# Substitutions in a minibinder against a Deferribacter AbiEii/AbiGii family protein

Target, a nucleotidyl transferase AbiEii/AbiGii toxin family protein from Deferribacter (possibly a single domain): MSNGWCNKSAIVNTFCLEELLATKLRALYQRKKGRDLFDLYYVLKNREVDVEKVIFCFKKYMEHDGNNITKKDFMKNLDEKLNDADFIGDIYALLVPNIQYNNLEAYLYMLMLI

Starting minibinder, 78 residues: SQAAITAAIEAISKRKSADPLAEFLLKEMSKSEEPVEAIMRALMELQNTQLLRKLVMESPSAKRFVKRYLEGKERRQQ

Folding the sequences together gives this model.
């Protein structure tokens, strides 16, 4: 219901950023790629986003896949990934020297968001 | 001192599971605002995401601290 305008006037170039971010939240939960956390944090910090819509879309996508994911489930999953060397290495492989990124800050941002 | 508090939390976290320590810290933080900054800074320095998650989910004062911390980081980056 919250995205009725996007559905009714679906022009190719009107794809909602919130729906794209919701697919990134699903990817972050479902796979072990640190770049997903980096991408989410970067976009959420630099763009105006309707976070309630992102979470709504994310929950709809996960329910469609047969998963009922709580905030606790999501954050525990992410907590475990931050202790995984492959996940962390994936993030640092993408950073250039002038990009400021901190895994703890991104984690806390997600914790406060969801 | 902050270093002493951080060292104490680190030592206890090595001997206890996260749940009893989180319970203790939540009780101390509910009594007053005074220990909140020291506890949260210690956990952030230790990068103890498990305890940070538990405190933020249960404590309004922990949430307020993190919100202020993130807002402060945004200003310095701008």
């Amino acid at each position: 219901m919250s995205n009725g305008w996007c559905n009714k006037s679906a022009i190719v170039n009107t794809f909602c950023l919130e729906e794209l971010l919701a697919t990134k939240l699903r990817a972050l939960y479902q796979r072990k790629k640190g770049r997903d956390l980096f991408d989410l944090y970067y976009v959420l910090k630099n763009r105006e986003v309707d976070v309630e819509k992102v979470i709504f879309c994310f929950k709809k996508y996960m329910e469609h896949d047969g998963n009922n994911i709580t905030k606790k489930d999501f954050m525990k999953n992410l907590d475990e990934k931050l202790n995984d060397a492959d996940f962390i290495g994936d993030i640092y492989a993408l950073l250039v020297p002038n990009i400021q990124y901190n895994n703890l800050e991104a984690y806390l941002y997600m914790l406060m968001l969801i | 001192s902050q270093a002493a508090i951080t060292a104490a939390i680190e030592a206890i976290s090595k001997r206890k599971s996260a749940d009893p320590l989180a319970e203790f810290l939540l009780k101390e933080m509910s009594k007053s605002e005074e220990p909140v900054e020291a506890i949260m800074r210690a956990l952030m320095e230790l990068q103890n995401t498990q305890l940070l998650r538990k405190l933020v989910m249960e404590s309004p004062s922990a949430k307020r601290f993190v919100k202020r911390y993130l807002e402060g980081k945004e200003r310095r980056q701008q």

All structures and binding outcomes described here were computed, and none was measured.

The starting binder lay against a largely hydrophobic helical surface formed by target L104, Y107, L108, Y109, L111 and M112, with the acidic D79 and E105 and the basic K71 and K76 around it. Helices 3, 4 and 5 of the binder and one loop supplied the contacts. Each trial was compared with the baseline, meaning the best design up to that point.

## Trial 1

The first variant was S30→N + L52→F + L55→A. Binder L52, in helix 4, grazed target L104, L108 and L111, while S30 and L55 had no lasting contact.

With these introduced, predicted affinity fell sharply, and the binder could not be placed reliably. A bulkier residue at 52 or a smaller one at 55 may have disturbed the seating of helix 4. The starting design remained the baseline.

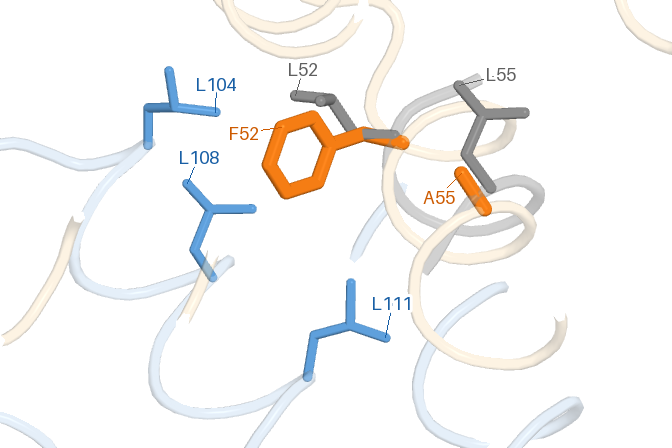
L52→F and L55→A near target L104, L108 and L111, overlaid on the earlier pose, with old side chains gray, new ones orange and target residues blue. Only one of the repeated predictions is pictured each time, with dashes for its possible hydrogen bonds; the discussion ignores those that don't recur across predictions.

## Trial 2

R53→D + M57→Q + K63→M altered helices 4 and 5. Binder R53 formed a salt bridge with target D79 and rested on M75, K76 and L111. Binder M57 touched target K71, M75 and L111, and binder K63 touched target M112.

In the model, the set appeared to leave the binder far worse at binding, and it was discarded. No dependable arrangement emerged. An aspartate facing target D79 could have turned attraction into repulsion.

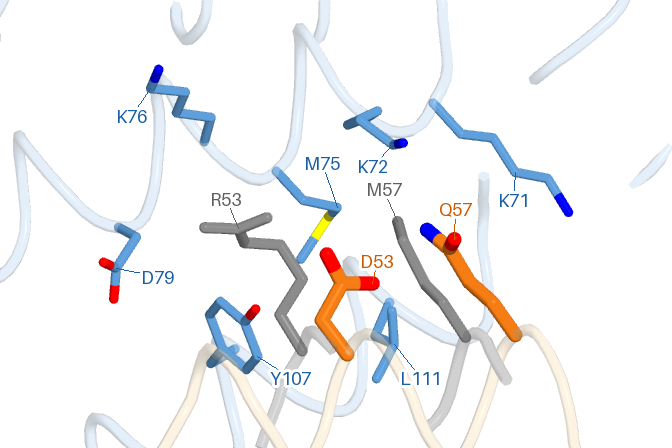
R53→D and M57→Q with target K71, M75, K76, D79 and L111.

## Trial 3

In P20→A + S30→N + L70→F, the first two positions lay in helix 2, out of steady contact. Binder L70, in helix 5, lay against target L108 and Y109.

The predicted effect was a probable improvement, and the variant became the baseline. F70 kept the leucine's partners and added target E105, while A20 and N30 remained off the interface. Binder M44 gained target L108, although M57 left target M75 and L111, and Q77 lost its hydrogen bond to target K45. The broader ring plausibly covered the surface better, but the helix 2 changes may also have contributed.

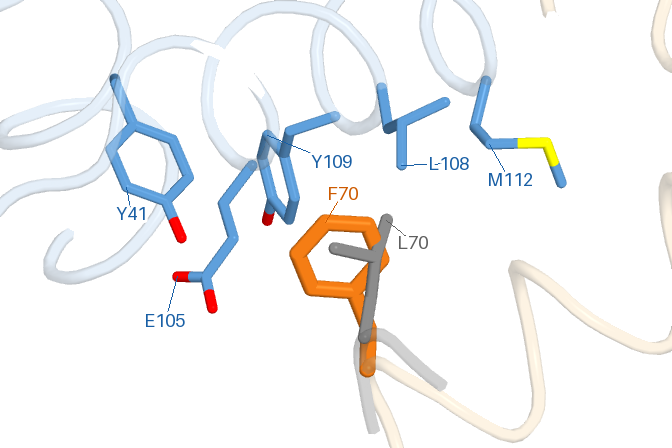
L70→F with target E105, L108 and Y109.

## Trial 4

R53→Q + V56→T + F70→E affected the binder's salt bridge to target D79, its valine against target L111 and its ring on target E105, L108 and Y109.

Given these changes, the model expected greatly diminished binding, so none was kept. The complex was poorly defined. Likely costs included the lost positive charge, polar groups on hydrophobic surface and a glutamate beside target E105.

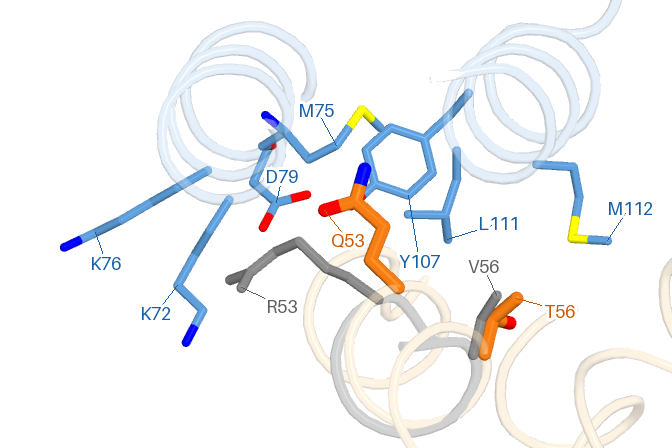
R53→Q and V56→T overlaid on the earlier pose, near target D79 and L111.

## Trial 5

M44→L + R53→E + K63→Y came next. Binder M44, in helix 3, contacted target L104 and L108, while R53 paired with target D79 and K63 met target M112.

Predicted binding moved steeply downward, with no credible placement, and the baseline stood. As in trial 2, an acid facing target D79 was a suspect, but it was not tested alone.

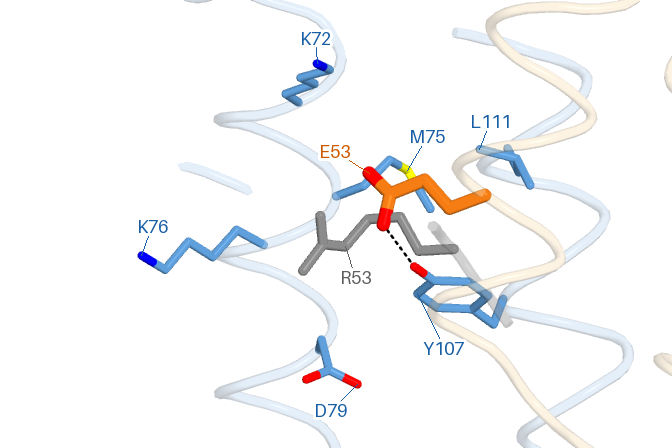
R53→E with target M75, K76, D79 and L111.

## Trial 6

Y69→V was a single substitution in helix 5. The binder's tyrosine lay against target E105 and hydrogen-bonded to it.

With valine introduced, computed affinity dropped markedly, and Y69 was retained. V69 made no persistent contact, presumably because it had neither the reach nor the hydroxyl needed to engage the glutamate.

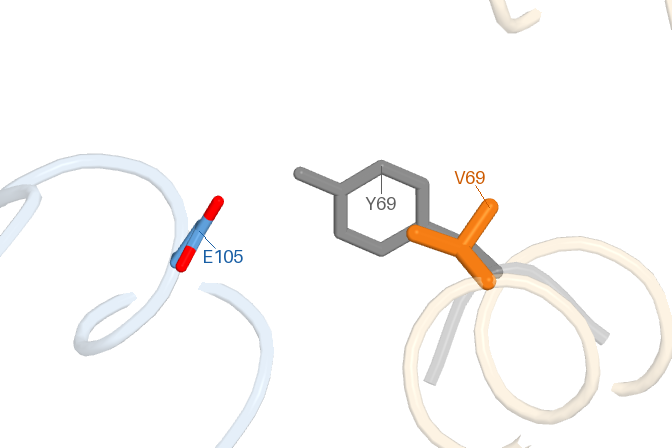
Y69→V beside target E105.

## Trial 7

Q50→F + R53→D + Y69→F involved binder Q50, which brushed target D79 from helix 4, and the residues bonded to target D79 (R53) and E105 (Y69).

The modelled variant appeared much worse at binding and was set aside. F50 found no steady partner, D53 only skimmed target M75, Y107 and L111, and F69 touched target E105 without a hydrogen bond. Binder T49 also lost its backbone hydrogen bond with target Y107. Losing these polar links probably outweighed the packing gained by binder L52 and K67.

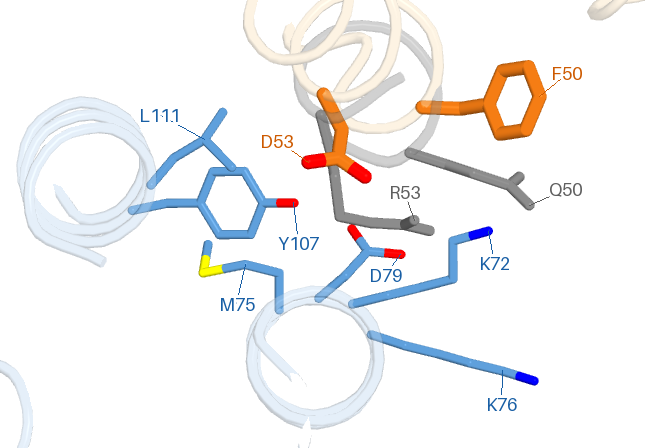
R53→D and Q50→F with target M75, D79, Y107 and L111.

## Trial 8

Q50→E + Y69→W + F70→L changed the binder's glutamine near target D79, its tyrosine on target E105 and its phenylalanine on target E105, L108 and Y109.

The prediction was a probable impairment, milder than the earlier ones, and the baseline was unchanged. E50 still only brushed target D79. W69 lay on target E105 and L108 without the hydrogen bond, and L70 no longer reached E105. The larger ring at 69 may have partly offset these losses.

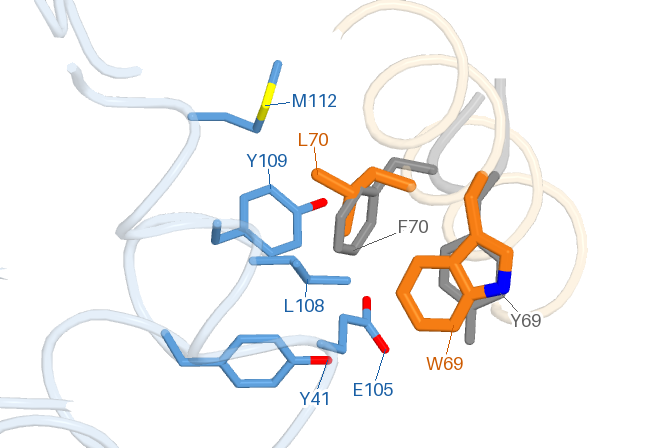
F70→L and Y69→W with target E105, L108 and Y109.

## Trial 9

L52→F was tested alone. In this baseline, the binder's leucine rested on target L108.

Given phenylalanine, the model expected severely diminished binding and found no convincing pose, so L52 stayed. The ring may have been too bulky for the way helix 4 then sat on the target.

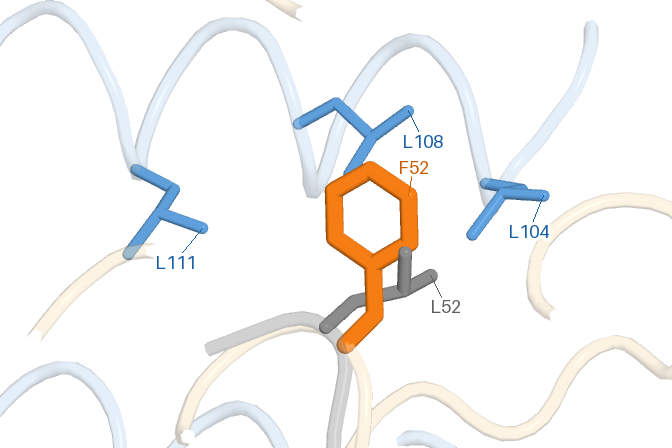
L52→F near target L104, L108 and L111.

## Trial 10

M57→R replaced a helix 4 methionine that lay against target K71 and K72.

The predicted direction was strongly downward, and the substitution was not adopted. R57 scarcely reached target K72, and binder R53 lost target K76, although binder T49, L52 and F70 each added contact. In this pose the arginine sat near lysines, where like charges probably opposed it.

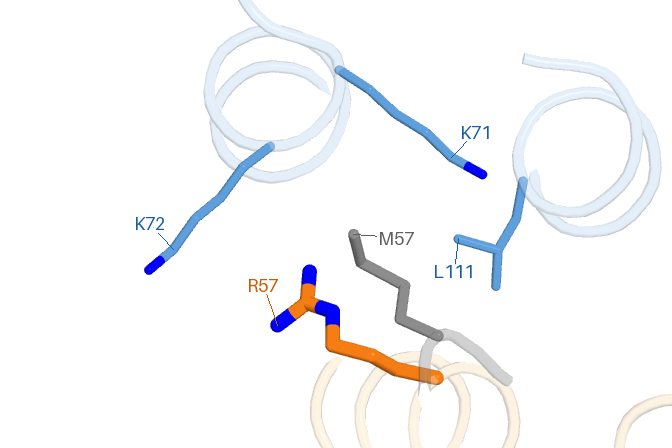
M57→R with target K71, K72 and L111.

## Trial 11

M44→W + L52→I + F70→L altered binder residues that all touched target L108, with M44 also on L104 and F70 also on E105 and Y109.

With this set, predicted affinity fell heavily, and it was rejected. No reliable pose was available to explain the result. All the replacements were hydrophobic, which suggested that shape mattered too.

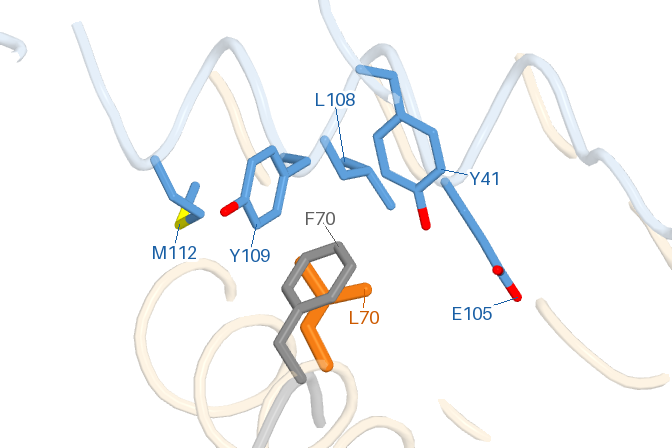
F70→L with target E105, L108 and Y109.

## Trial 12

K63→L replaced a helix 5 lysine that contacted target M112.

In the model, leucine appeared to leave the binder better at binding, and it entered the baseline. L63 kept the contact, and binder K67 and F70 now also reached target M112, while binder M44 lost target L104. An uncharged side chain probably suited the methionine better. The hydrophobic M63 and Y63 tried earlier had both accompanied an acid at 53, which could have masked any benefit.

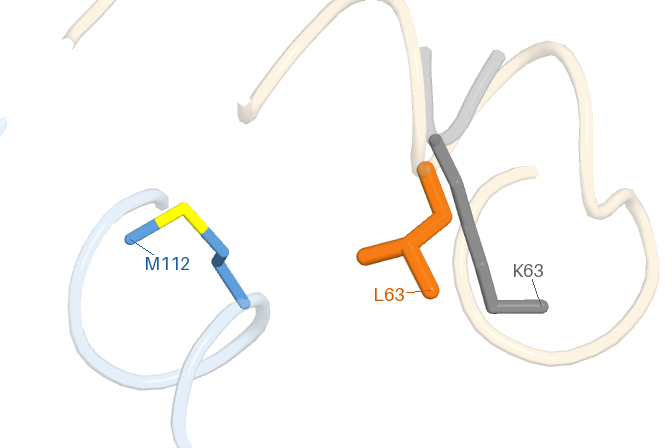
K63→L beside target M112.

## Trial 13

L52→N + V66→I + F70→Y changed binder L52 on target L108, binder V66 (helix 5) on target M112, and binder F70 on target E105, L108, Y109 and M112.

The computed verdict was a probable large impairment, with the binder's position unresolved, and the set was dropped. An amide and a hydroxyl may have been costly to bury on this nonpolar surface.

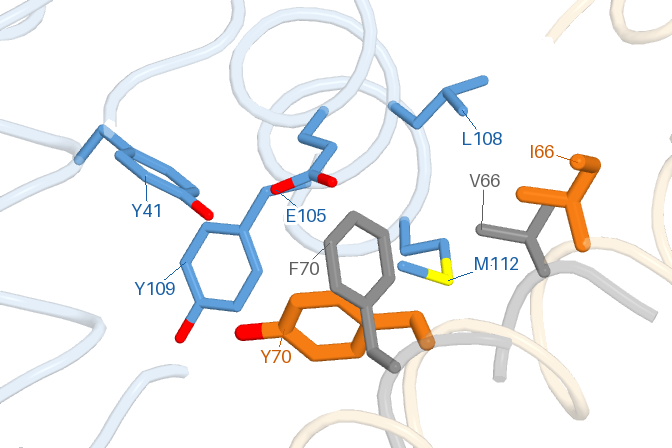
F70→Y and V66→I with target E105, L108, Y109 and M112.

## Trial 14

Q50→I + V66→T + F70→Y revisited the same helix 5 pair, both in contact with target M112. Binder Q50 now shared a backbone hydrogen bond with target D79.

Given these substitutions, expected binding was greatly reduced, and no trustworthy complex formed. The baseline was kept. Y70 was common to this trial and the previous one, which cast suspicion on its hydroxyl without isolating it.

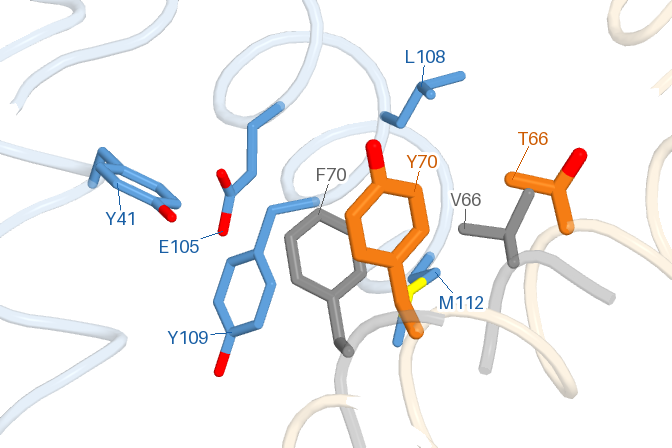
F70→Y and V66→T with target E105, L108, Y109 and M112.

## Trial 15

T49→E + R53→K + F70→L included binder T49, a loop residue hydrogen-bonded to target D79 and, through the backbone, to Y107. Binder R53 paired with target D79, and F70 spanned target E105, L108, Y109 and M112.

Predicted binding went sharply down, the pose was uncertain, and nothing was carried forward. Lysine preserved the charge at 53 but lacked arginine's hydrogen-bonding geometry, and E49 may have repelled target D79.

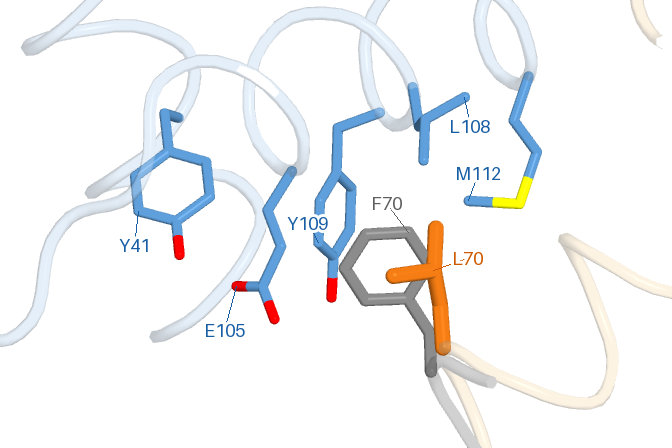
F70→L among target E105, L108, Y109 and M112.

## Trial 16

M44→F + T49→N + V56→L replaced binder residues contacting target L108 (M44), D79 and Y107 (T49), and L111 (V56).

With these introduced, modelled affinity declined steeply and the binder found no clear seat, so the baseline held. Each new side chain was larger, making crowding a possible cause.

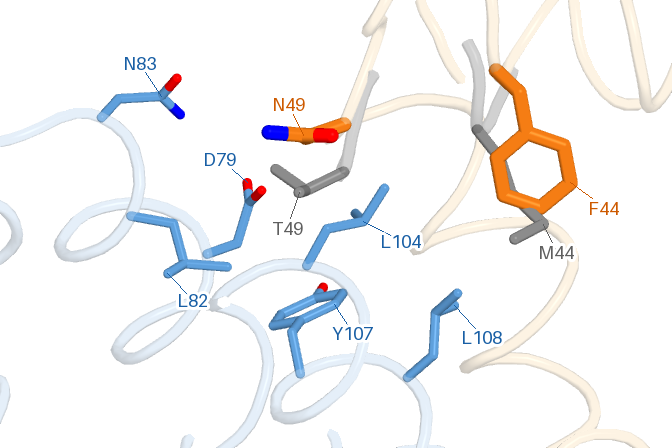
T49→N and M44→F overlaid on the earlier pose, near target D79, Y107 and L108.

## Trial 17

The next variant was P35→K + L52→F + M57→R. Binder P35, in helix 3, had no sustained contact, L52 lay on target L108, and M57 lay on target K71 and K72.

In the model, the combination appeared to bind better, and it became the baseline. The pose shifted. F52 covered target L104 and L108, while R57 formed a salt bridge with target D79, hydrogen-bonded to Y107 and touched L111. K35 stayed off the interface. Binder M40 reached target L108, M44 traded that leucine for packing and a backbone hydrogen bond with target N102, and T49 lost its hydrogen bonds.

F52 and R57 had each been strongly unfavorable alone. The shift plausibly made room for the ring and gave the arginine an acidic partner, although K35 or the previously adopted L63 may have helped.

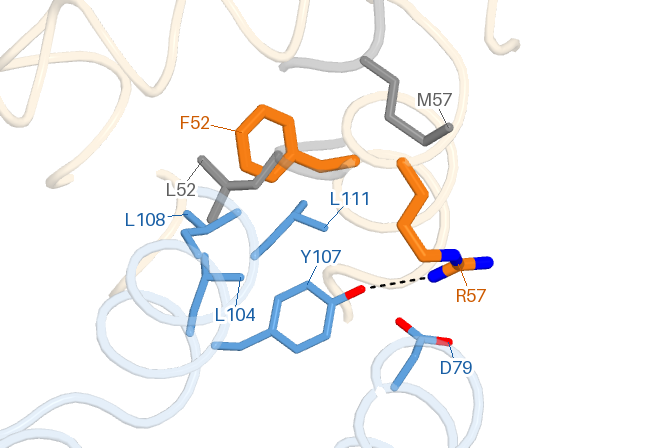
M57→R and L52→F with target D79, L104, Y107, L108 and L111, the old binder overlaid on the variant's pose.

## Trial 18

Q50→S + F70→V + K73→Y altered binder Q50, now against target N83, and F70, still on target E105, L108, Y109 and M112. Binder K73, in helix 5, formed a salt bridge with target E105 close to the like-charged target K45.

The prediction was a probable severe impairment, without a well-defined complex, and the set was discarded. Losing the ring and the salt bridge may have outweighed any relief from repulsion by K45.

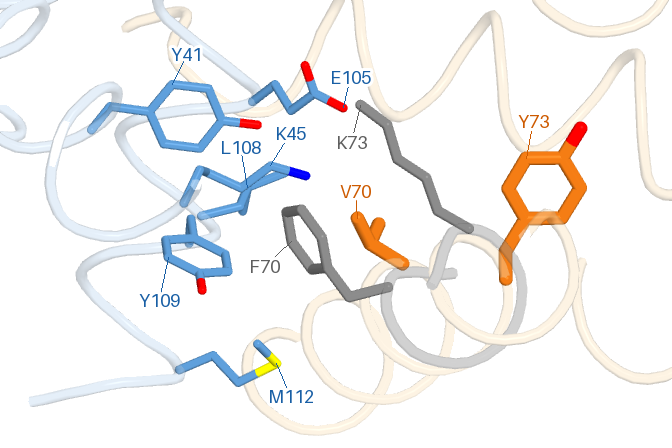
F70→V and K73→Y overlaid on the earlier pose, near target K45, E105, L108 and Y109.

## Trial 19

V56→I added a methyl group to a helix 4 valine seated on target L108 and L111.

Given isoleucine, the model expected much weaker binding and could not place the binder securely, so V56 remained. Together with the T56 and L56 variants, which carried other changes, this suggested a snug nonpolar site.

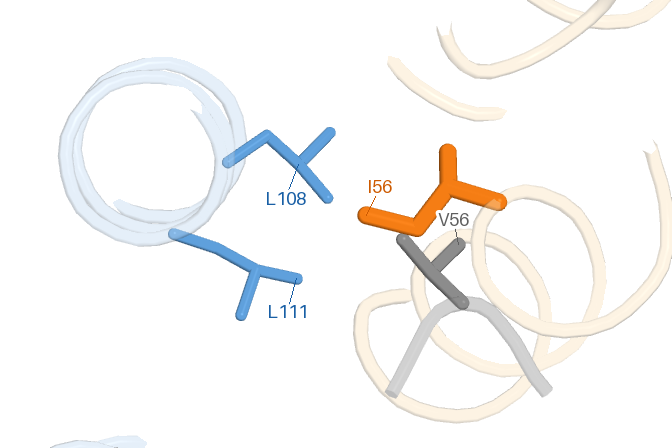
V56→I overlaid on the earlier pose, beside target L108 and L111.

## The best design and what the target favors

The best design came from trial 17 and carried P20→A + S30→N + P35→K + L52→F + M57→R + K63→L + L70→F. It was predicted to bind far better than the start, with a confidently modelled interface.

Final sequence: SQAAITAAIEAISKRKSADALAEFLLKEMNKSEEKVEAIMRALMELQNTQLFRKLVRESPSALRFVKRYFEGKERRQQ

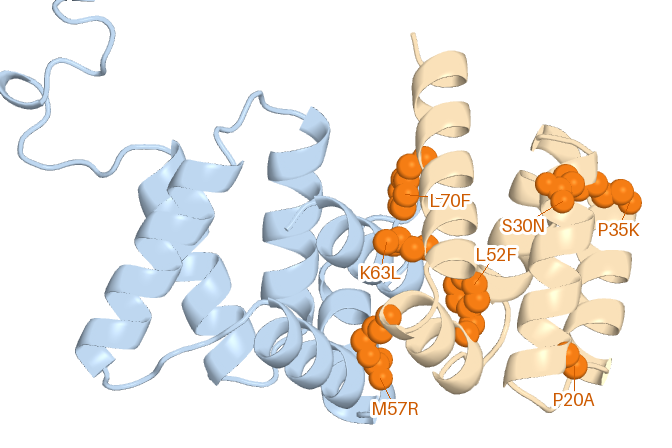
The whole final complex, with the target pale blue, the binder pale orange and side chains that differ from the start as orange spheres.

The predictions favored closely fitted hydrophobic side chains around target L108, supplied by binder M40, F52, V56, V66 and F70. Position 56 favored the small valine, and position 70 did best with phenylalanine. Leucine at 63 helped when introduced, although it made no steady contact in the final pose.

At the acidic edges, the predictions favored positive charges and hydrogen-bond donors. Binder R53 and R57 paired with target D79, and R53 also hydrogen-bonded to target N83. Binder Y69 and K73 engaged target E105.

The changes to avoid were acids facing target D79 or E105, polar groups on the hydrophobic patch, extra bulk at 56 and loss of the tyrosine at 69. Every variant lacking R53 also fared poorly, though each carried other substitutions. Phenylalanine at 52 and arginine at 57 were favored only in combination and in the shifted pose, so neither should be expected to help alone.